Q: The target is a type II toxin-antitoxin system YafQ family toxin from Enterococcus.

Target sequence: MGKMVQVPTTQFKKDIKRLNKSGRYQLGKLKIAMDLIAANEPLPAKYVNHKLVGYENRWDCHIEGDWLLLYELDPTNDRVYWIRSGTHSDIFR

Starting nanobody sequence: QVQLVESGGGLVQAGGSLRLSCAASGSILSIYLVGWYRQAPGKQRELVAAINSDGDTGYADSVKGRFTLSRDNAKNTVYLQMNSLKPEDTAVYYCNVRSKGKYWGQGTQVTVSS

Predicted structure:
């Protein structure tokens, strides 16, 4: 049960650039959440991750307020895929 | 083998401060994540604060603005400065270190009286 390989998607990388440019987000909070998920460590109770209906292993995690991290777990290959980050309307519209 | 020593717990009045220490012994070549967790009686263990190798920090909402993590790489030690303590901060506090392996301390009691 070692550290999972973190695999960002192209869209996730674009999301990070957008969040960083806005200046409204402390990206270190996102980075810590990503590291905790990849290490299979508990998250704070208020940031409890939720499995998405209709997906085999896709989850969201609340970083703070309306700031979400959308990811998919592949435990067979010890990988986590970073899909999206942003507001609910940014991710699900 | 890595051994962790937690210290700094104790009894303190509400509004007071404590500084917890988590010192790792031995050669820790790649500590990439350190977390402080707490567990109150009858509750599940919860993350309080974490710091990664880049110095990024994250805090539970209940402690944000009151607790500050820092690290001293020369001493292989992570500190949790706890200010403005409240009775609801009363718990056993545990240090978790991720490097090549996963290591937990034995816990240190923090009790905040009203």
């Amino acid at each position: 049960m070692g550290k999972m390989v973190q695999v960002p998607t192209t869209q996730f990388k674009k999301d990070i650039k957008r969040l960083n440019k806005s200046g409204r987000y402390q990206l270190g909070k996102l980075k810590i959440a990503m590291d905790l998920i990849a290490a299979n460590e508990p998250l704070p109770a208020k940031y409890v991750n939720h499995k998405l209906v209709g997906y085999e292993n896709r989850w969201d995690c609340h970083i703070e307020g309306d700031w979400l991290l959308l990811y998919e777990l592949d435990p067979t290959n010890d990988r986590v895929y970073w899909i999206r980050s942003g507001t609910h309307s940014d991710i699900f519209r | 083998q890595v051994q962790l020593v937690e210290s700094g717990g104790g009894l303190v009045q509400a509004g007071g401060s404590l500084r917890l220490s988590c010192a790792a012994s031995g050669s820790i070549l790649s500590i990439y994540l350190v977390g402080w967790y707490r567990q109150a009686p009858g509750k599940q263990r919860e993350l309080v604060a974490a710091i990664n190798s880049d110095g990024d920090t994250g805090y539970a909402d209940s402690v944000k603005g009151r607790f500050t993590l820092s690290r001293d790489n020369a001493k292989n030690t992570v500190y949790l400065q706890m200010n403005s303590l409240k009775p609801e901060d009363t718990a056993v506090y545990y240090c978790n270190v991720r490097s090549k392996g996963k290591y937990w301390g034995q816990g240190t009691q923090v009790t905040v009286s009203s």

A: Every structure and outcome here is a computed view of the interface, not a laboratory measurement.

Q: Would N96D+K102S, in the binder's CDR3, help or hurt the interaction with the target?

A: Hurt, by prediction, so the starting design remains the current lead. Binder K102 forms a salt bridge with target E41, which binder N96 only grazes, and the variant has no reliable pose. Removing a positive charge and adding a negative one near a glutamate is plausibly unfavorable, though the two effects cannot be separated.

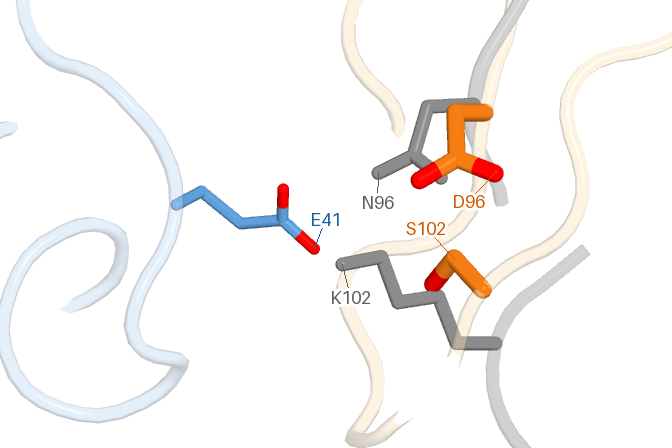
N96D+K102S laid onto the earlier pose near target E41, with old side chains gray, new ones orange and target residues blue. Dashes in these pictures mark polar contacts in a single prediction; the text follows the consensus of the predictions, so the two can differ.

Q: Is G58F, in CDR2, likely to be harmful to binding?

A: No, likely beneficial, and it joins the current lead. Glycine hardly reaches target I32, whereas phenylalanine rests against target I32, L36, P44, K46 and Y47. The ring probably covers a largely hydrophobic patch that glycine leaves open. Elsewhere, binder A50 loses its contact with target I32, and binder K64 loses both a salt bridge to target E64 and a like-charge encounter with target K29.

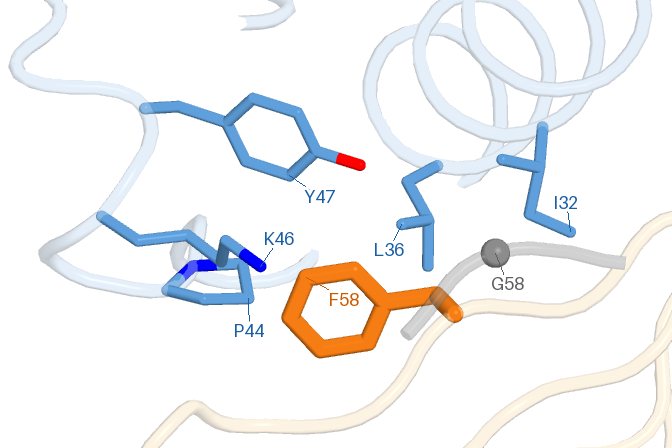
G58F with target I32, L36, P44, K46 and Y47.

Q: Does R98H, in CDR3, make the binder stick better?

A: No, predicted binding is far worse. The arginine lies against target A39, hydrogen-bonds to its backbone and forms a salt bridge with target E41. With histidine, the binder cannot be placed confidently. Being shorter and mostly uncharged, histidine probably cannot maintain that charge pair.

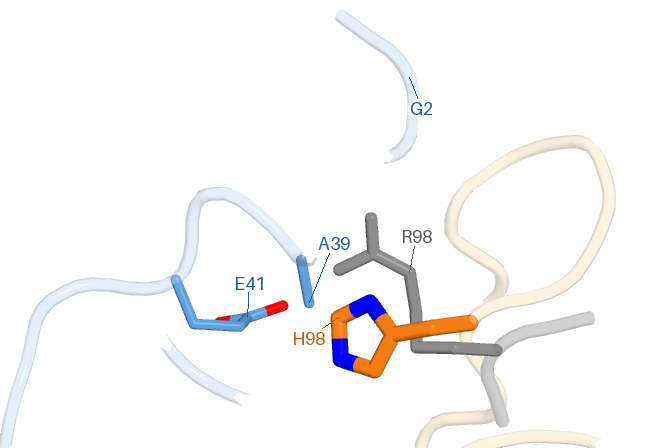
R98H with target G2, A39 and E41.

Q: Would F58A+Y59V, in CDR2, help or hurt?

A: Hurt, according to the prediction. Alanine keeps only target I32 from the patch that phenylalanine covers. Binder V59 makes a backbone hydrogen bond to target K46, which the tyrosine only brushes, and binder Y37 gains a hydrogen bond to target E41. Target K46 also loses its salt bridge with binder D61 and its closeness to binder K64. Lost packing is a likely cause, but this step does not isolate it.

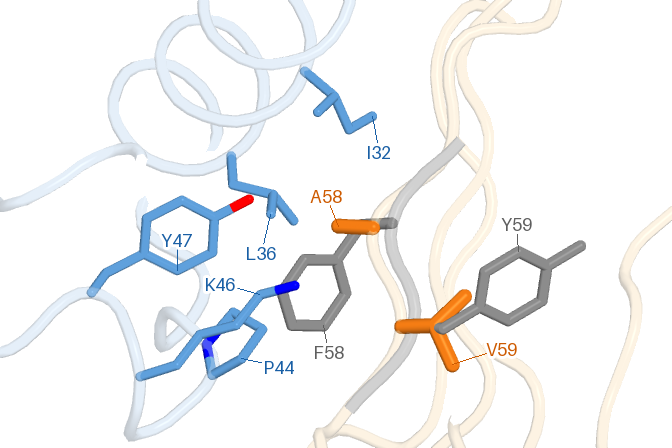
F58A+Y59V with target I32, L36, P44, K46 and Y47.

Q: Is N52K, also in CDR2, likely to be harmful?

A: Yes, likely very harmful. Binder N52 sits against target I32 and hydrogen-bonds to target D35, and no dependable pose emerges with lysine. A positive charge might seem a good partner for aspartate, but the long side chain may not fit so close to the target helix.

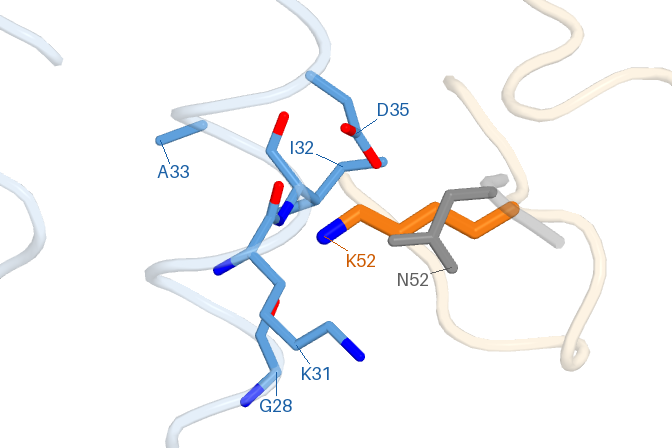
N52K laid onto the earlier pose, with target G28, K31, I32 and D35.

Q: Does D54F, in the same loop, improve binding?

A: No, binding is expected to be much weaker, and the variant's placement is uncertain. Binder D54 only skims target K31 in the current lead, so contacts alone hardly explain the loss. An acid may suit the neighborhood of that lysine better than a bulky hydrophobic ring.

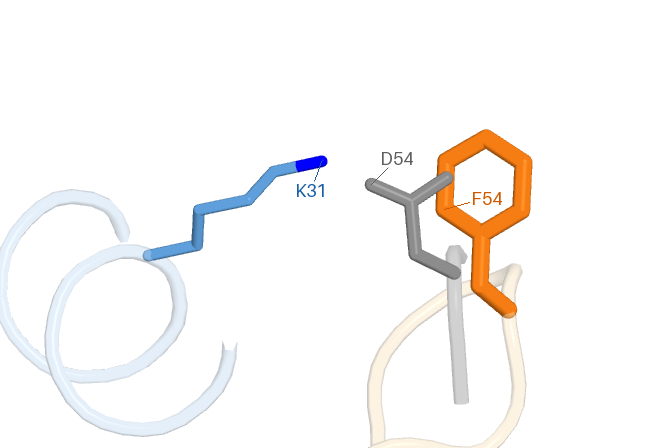
D54F superimposed on the earlier pose beside target K31.

Q: Would I51F+F58E, both in CDR2, help or hurt?

A: Hurt badly, in the prediction, with no convincing pose. Binder I51 has only marginal contact with target I32, while binder F58 covers the patch around target I32, L36 and Y47. Burying glutamate there is probably costly, although the larger residue at binder position 51 could also disturb the loop.

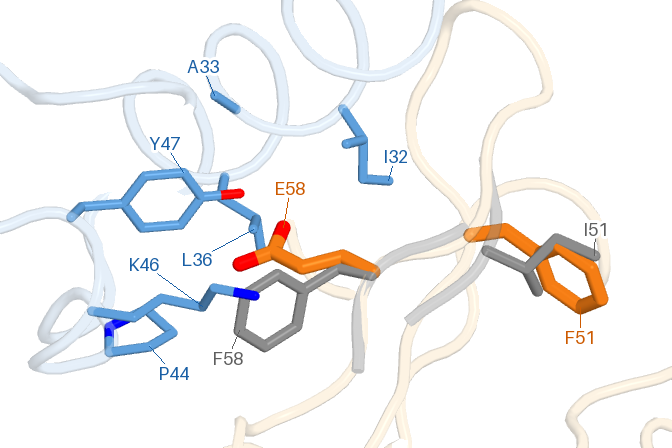
I51F+F58E laid onto the earlier pose, with target I32, L36, P44, K46 and Y47.

Q: Is F58I likely to harm binding?

A: No, likely neutral, and the current lead keeps F58. Isoleucine still meets target I32, L36, P44 and Y47, though not K46. Binder Y37 gains a hydrogen bond to target E41, and binder D56 comes against target I32. This suggests that the patch needs hydrophobic bulk, which need not be aromatic.

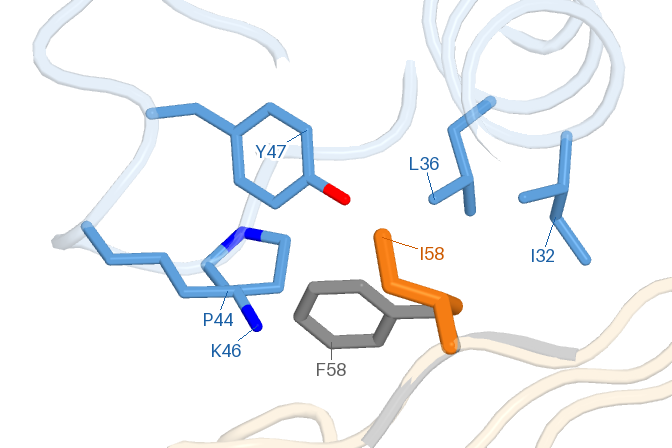
F58I with target I32, L36, P44, K46 and Y47.

Q: Does N52S+D54E, in CDR2, make the binder hold on better?

A: No, modelled binding is far worse, and no trustworthy pose remains. Both edits look mild, but serine may be too short to reproduce the asparagine's contacts with target I32 and D35. Glutamate keeps the charge near target K31 while lengthening the side chain. Either edit could be responsible.

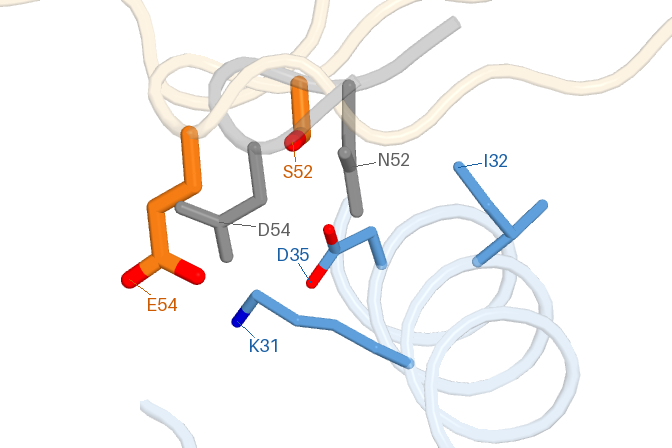
N52S+D54E with target K31, I32 and D35.

Q: Would F58D alone help or hurt?

A: Hurt, by a large predicted margin. The ring that spans target I32, L36, P44, K46 and Y47 is gone, and the binder has no settled position. Even with a target lysine nearby, a small charged group seems poorly suited to this mostly nonpolar surface.

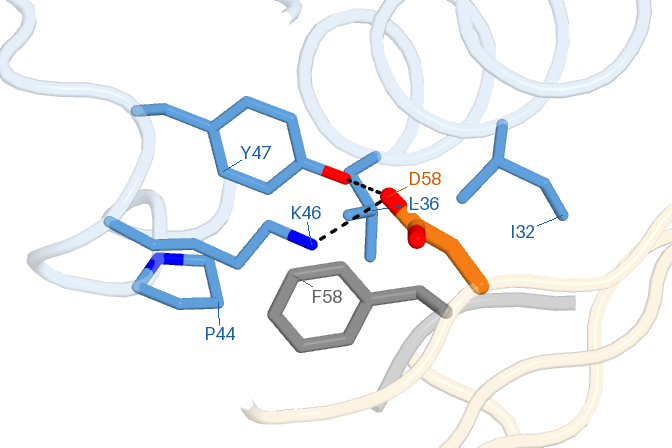
F58D with target I32, L36, P44, K46 and Y47.

Q: Is T57I+R98K, spanning CDR2 and CDR3, likely to be harmful?

A: No, likely beneficial, and both edits join G58F in the current lead. Binder K98 keeps the salt bridge to target E41 and lies against target A39 and E41. The arginine's hydrogen bond to the target A39 backbone goes, but binder K102 now supplies one. Binder T57 grazes target I32, whereas I57 has no consistent target contact. The CDR3 rearrangement may help, but neither edit can be credited alone.

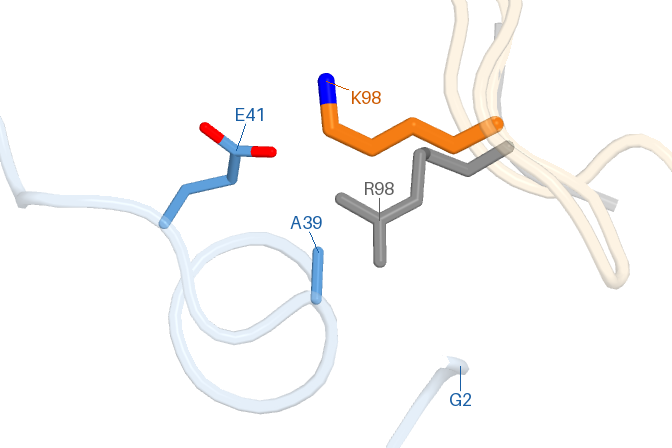
R98K with target G2, A39 and E41.

Q: Does L33Y, in CDR1, make the binder stick better?

A: No, it makes predicted binding far worse. Binder L33 rests on target L36, and the tyrosine variant cannot be positioned reliably. There may be too little room against the helix for a larger ring with a polar tip.

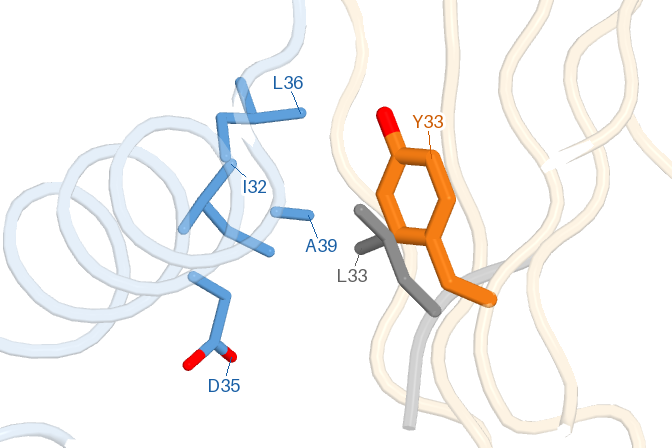
L33Y with target I32, D35, L36 and A39.

Q: Would D56N+F58D, in CDR2, help or hurt?

A: Hurt severely, as computed, leaving no clear pose. Binder D56 lies against target G28, and binder F58 against target I32, P44, K46 and Y47. F58D alone gives a large loss in an earlier step and could account for this one, so little can be inferred about D56N.

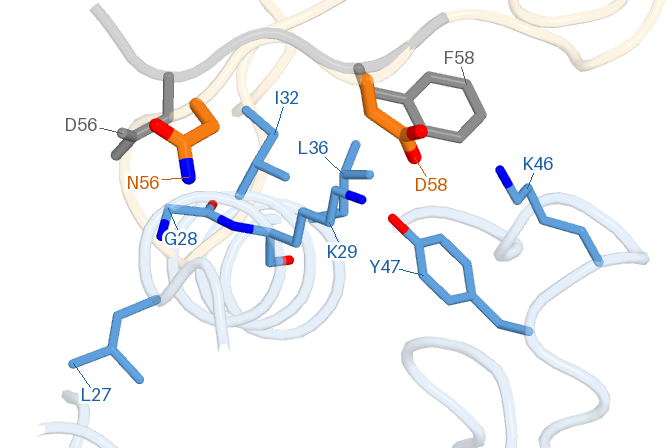
D56N+F58D laid onto the earlier pose, with target G28, I32, L36, K46 and Y47.

Q: Is Y32W, in CDR1, likely to harm binding?

A: No, likely beneficial, and it is added to the current lead. Tyrosine contacts target K3 and A39, and tryptophan keeps both while also reaching target D35. Its broader ring probably covers more of the helix surface, even though binder L33 no longer sits closely against target L36.

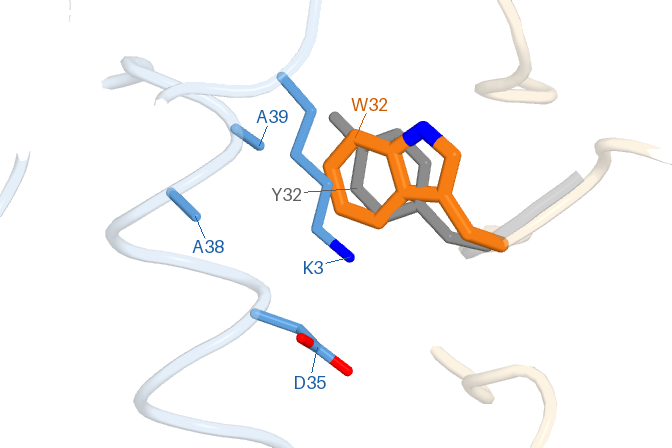
Y32W with target K3, D35, A38 and A39.

Q: Does W32L+L33H, in the same loop, strengthen binding?

A: No, expected binding drops sharply, and the pose becomes uncertain. Leucine offers less surface than tryptophan to target K3, D35 and A39. Histidine puts a polar ring where binder L33 lightly touches target I32, D35, L36 and A39. Both changes could contribute.

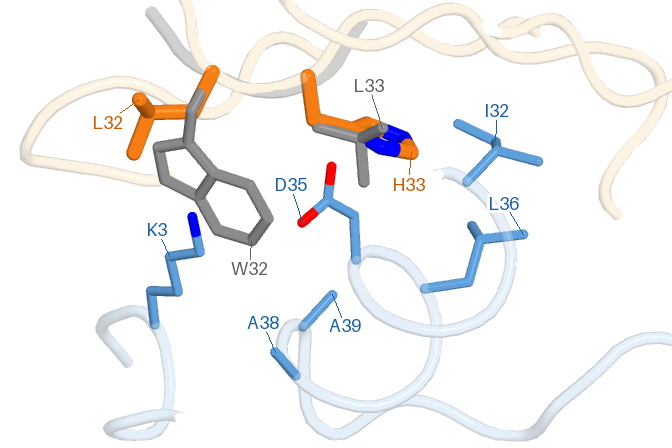
W32L+L33H superimposed on the earlier pose, with target K3, I32, D35, L36 and A39.

Q: Would D56T, in CDR2, help or hurt?

A: Hurt greatly, by prediction. Binder D56 nestles against target G28 and K31, and threonine yields no reliable arrangement. Losing a negative charge near the lysine may matter, or the branched side chain may alter the loop's shape.

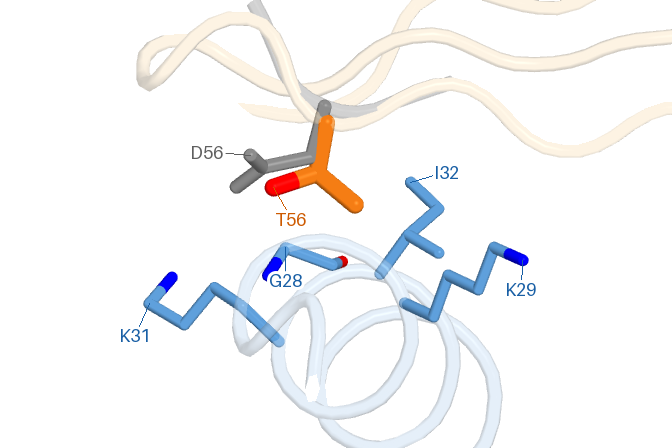
D56T laid onto the earlier pose, with target G28, K29, K31 and I32.

Q: Is N52T likely to be harmful?

A: Yes, likely very harmful, with no credible pose. Threonine is polar too, but probably cannot both lie against target I32 and hydrogen-bond to target D35 as asparagine does. Together with the lysine edit and the paired serine edit, this suggests that this CDR2 position needs a particular length and geometry.

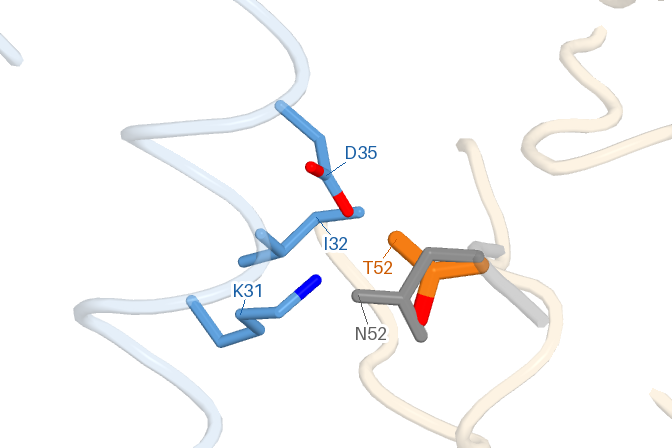
N52T with target K31, I32 and D35.

Q: Does L33Y+K98W, in CDR1 and CDR3, make the binder stick better?

A: No, predicted binding is far worse, and the binder adopts a different pose. Where leucine makes only light contacts, binder Y33 meets target G28, K31, I32 and D35, hydrogen-bonding to K31 and D35. Binder position 98 trades target A39 and the E41 salt bridge for target L27 and K31. The new contacts apparently do not make up for the original arrangement, and neither edit is kept.

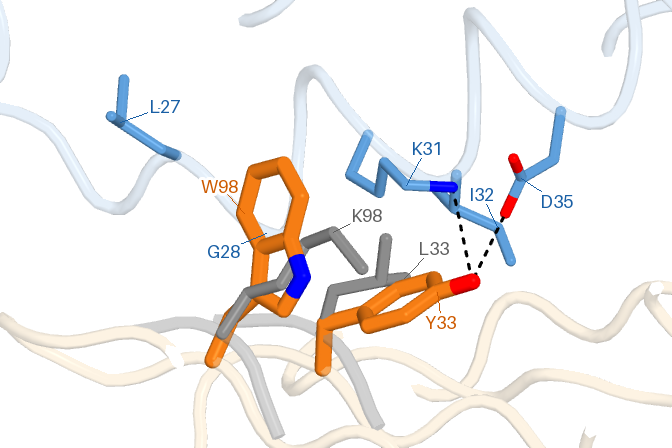
L33Y+K98W with the old binder laid onto the new pose, beside target L27, G28, K31, I32 and D35.

Q: Which design comes out best overall?

A: The one carrying Y32W+T57I+G58F+R98K. It is predicted to be far better than the start, with a confidently modelled interface.

Final sequence: QVQLVESGGGLVQAGGSLRLSCAASGSILSIWLVGWYRQAPGKQRELVAAINSDGDIFYADSVKGRFTLSRDNAKNTVYLQMNSLKPEDTAVYYCNVKSKGKYWGQGTQVTVSS

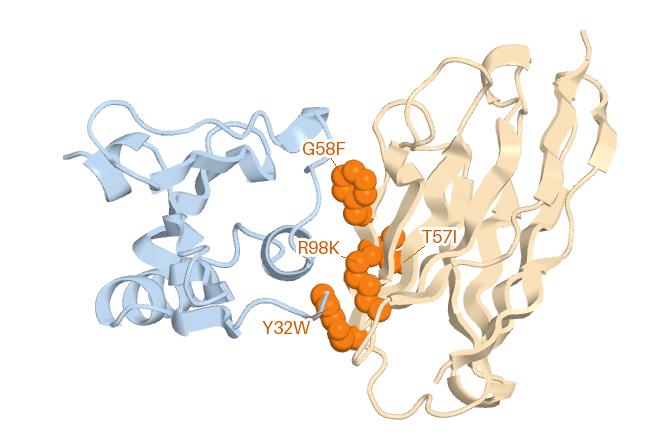
The whole final complex, with the target pale blue, the binder pale orange and the Y32W+T57I+G58F+R98K side chains as orange spheres.

Q: What does this target want from a binder?

A: The predictions favor a sizable hydrophobic side chain at binder position 58, phenylalanine or isoleucine, over target I32, L36, P44 and Y47, with framework L47 covering part of the same patch. They also favor tryptophan at binder position 32, against target K3, D35 and A39.

Around that packing, they favor matched polar groups: binder N52 for target D35, binder D54 and D56 near target K31, and positive charges at binder positions 98 and 102 for target E41. In the final model, binder Y37 also hydrogen-bonds to target E41, and binder D61 pairs with target K46. Binder I57 comes along with K98, and its own value is unresolved.

The predictions argue against an acidic or tiny residue at binder position 58, a polar ring at 33, replacing the asparagine at 52, and giving up the aspartates at 54 and 56 or the positive charges facing target E41.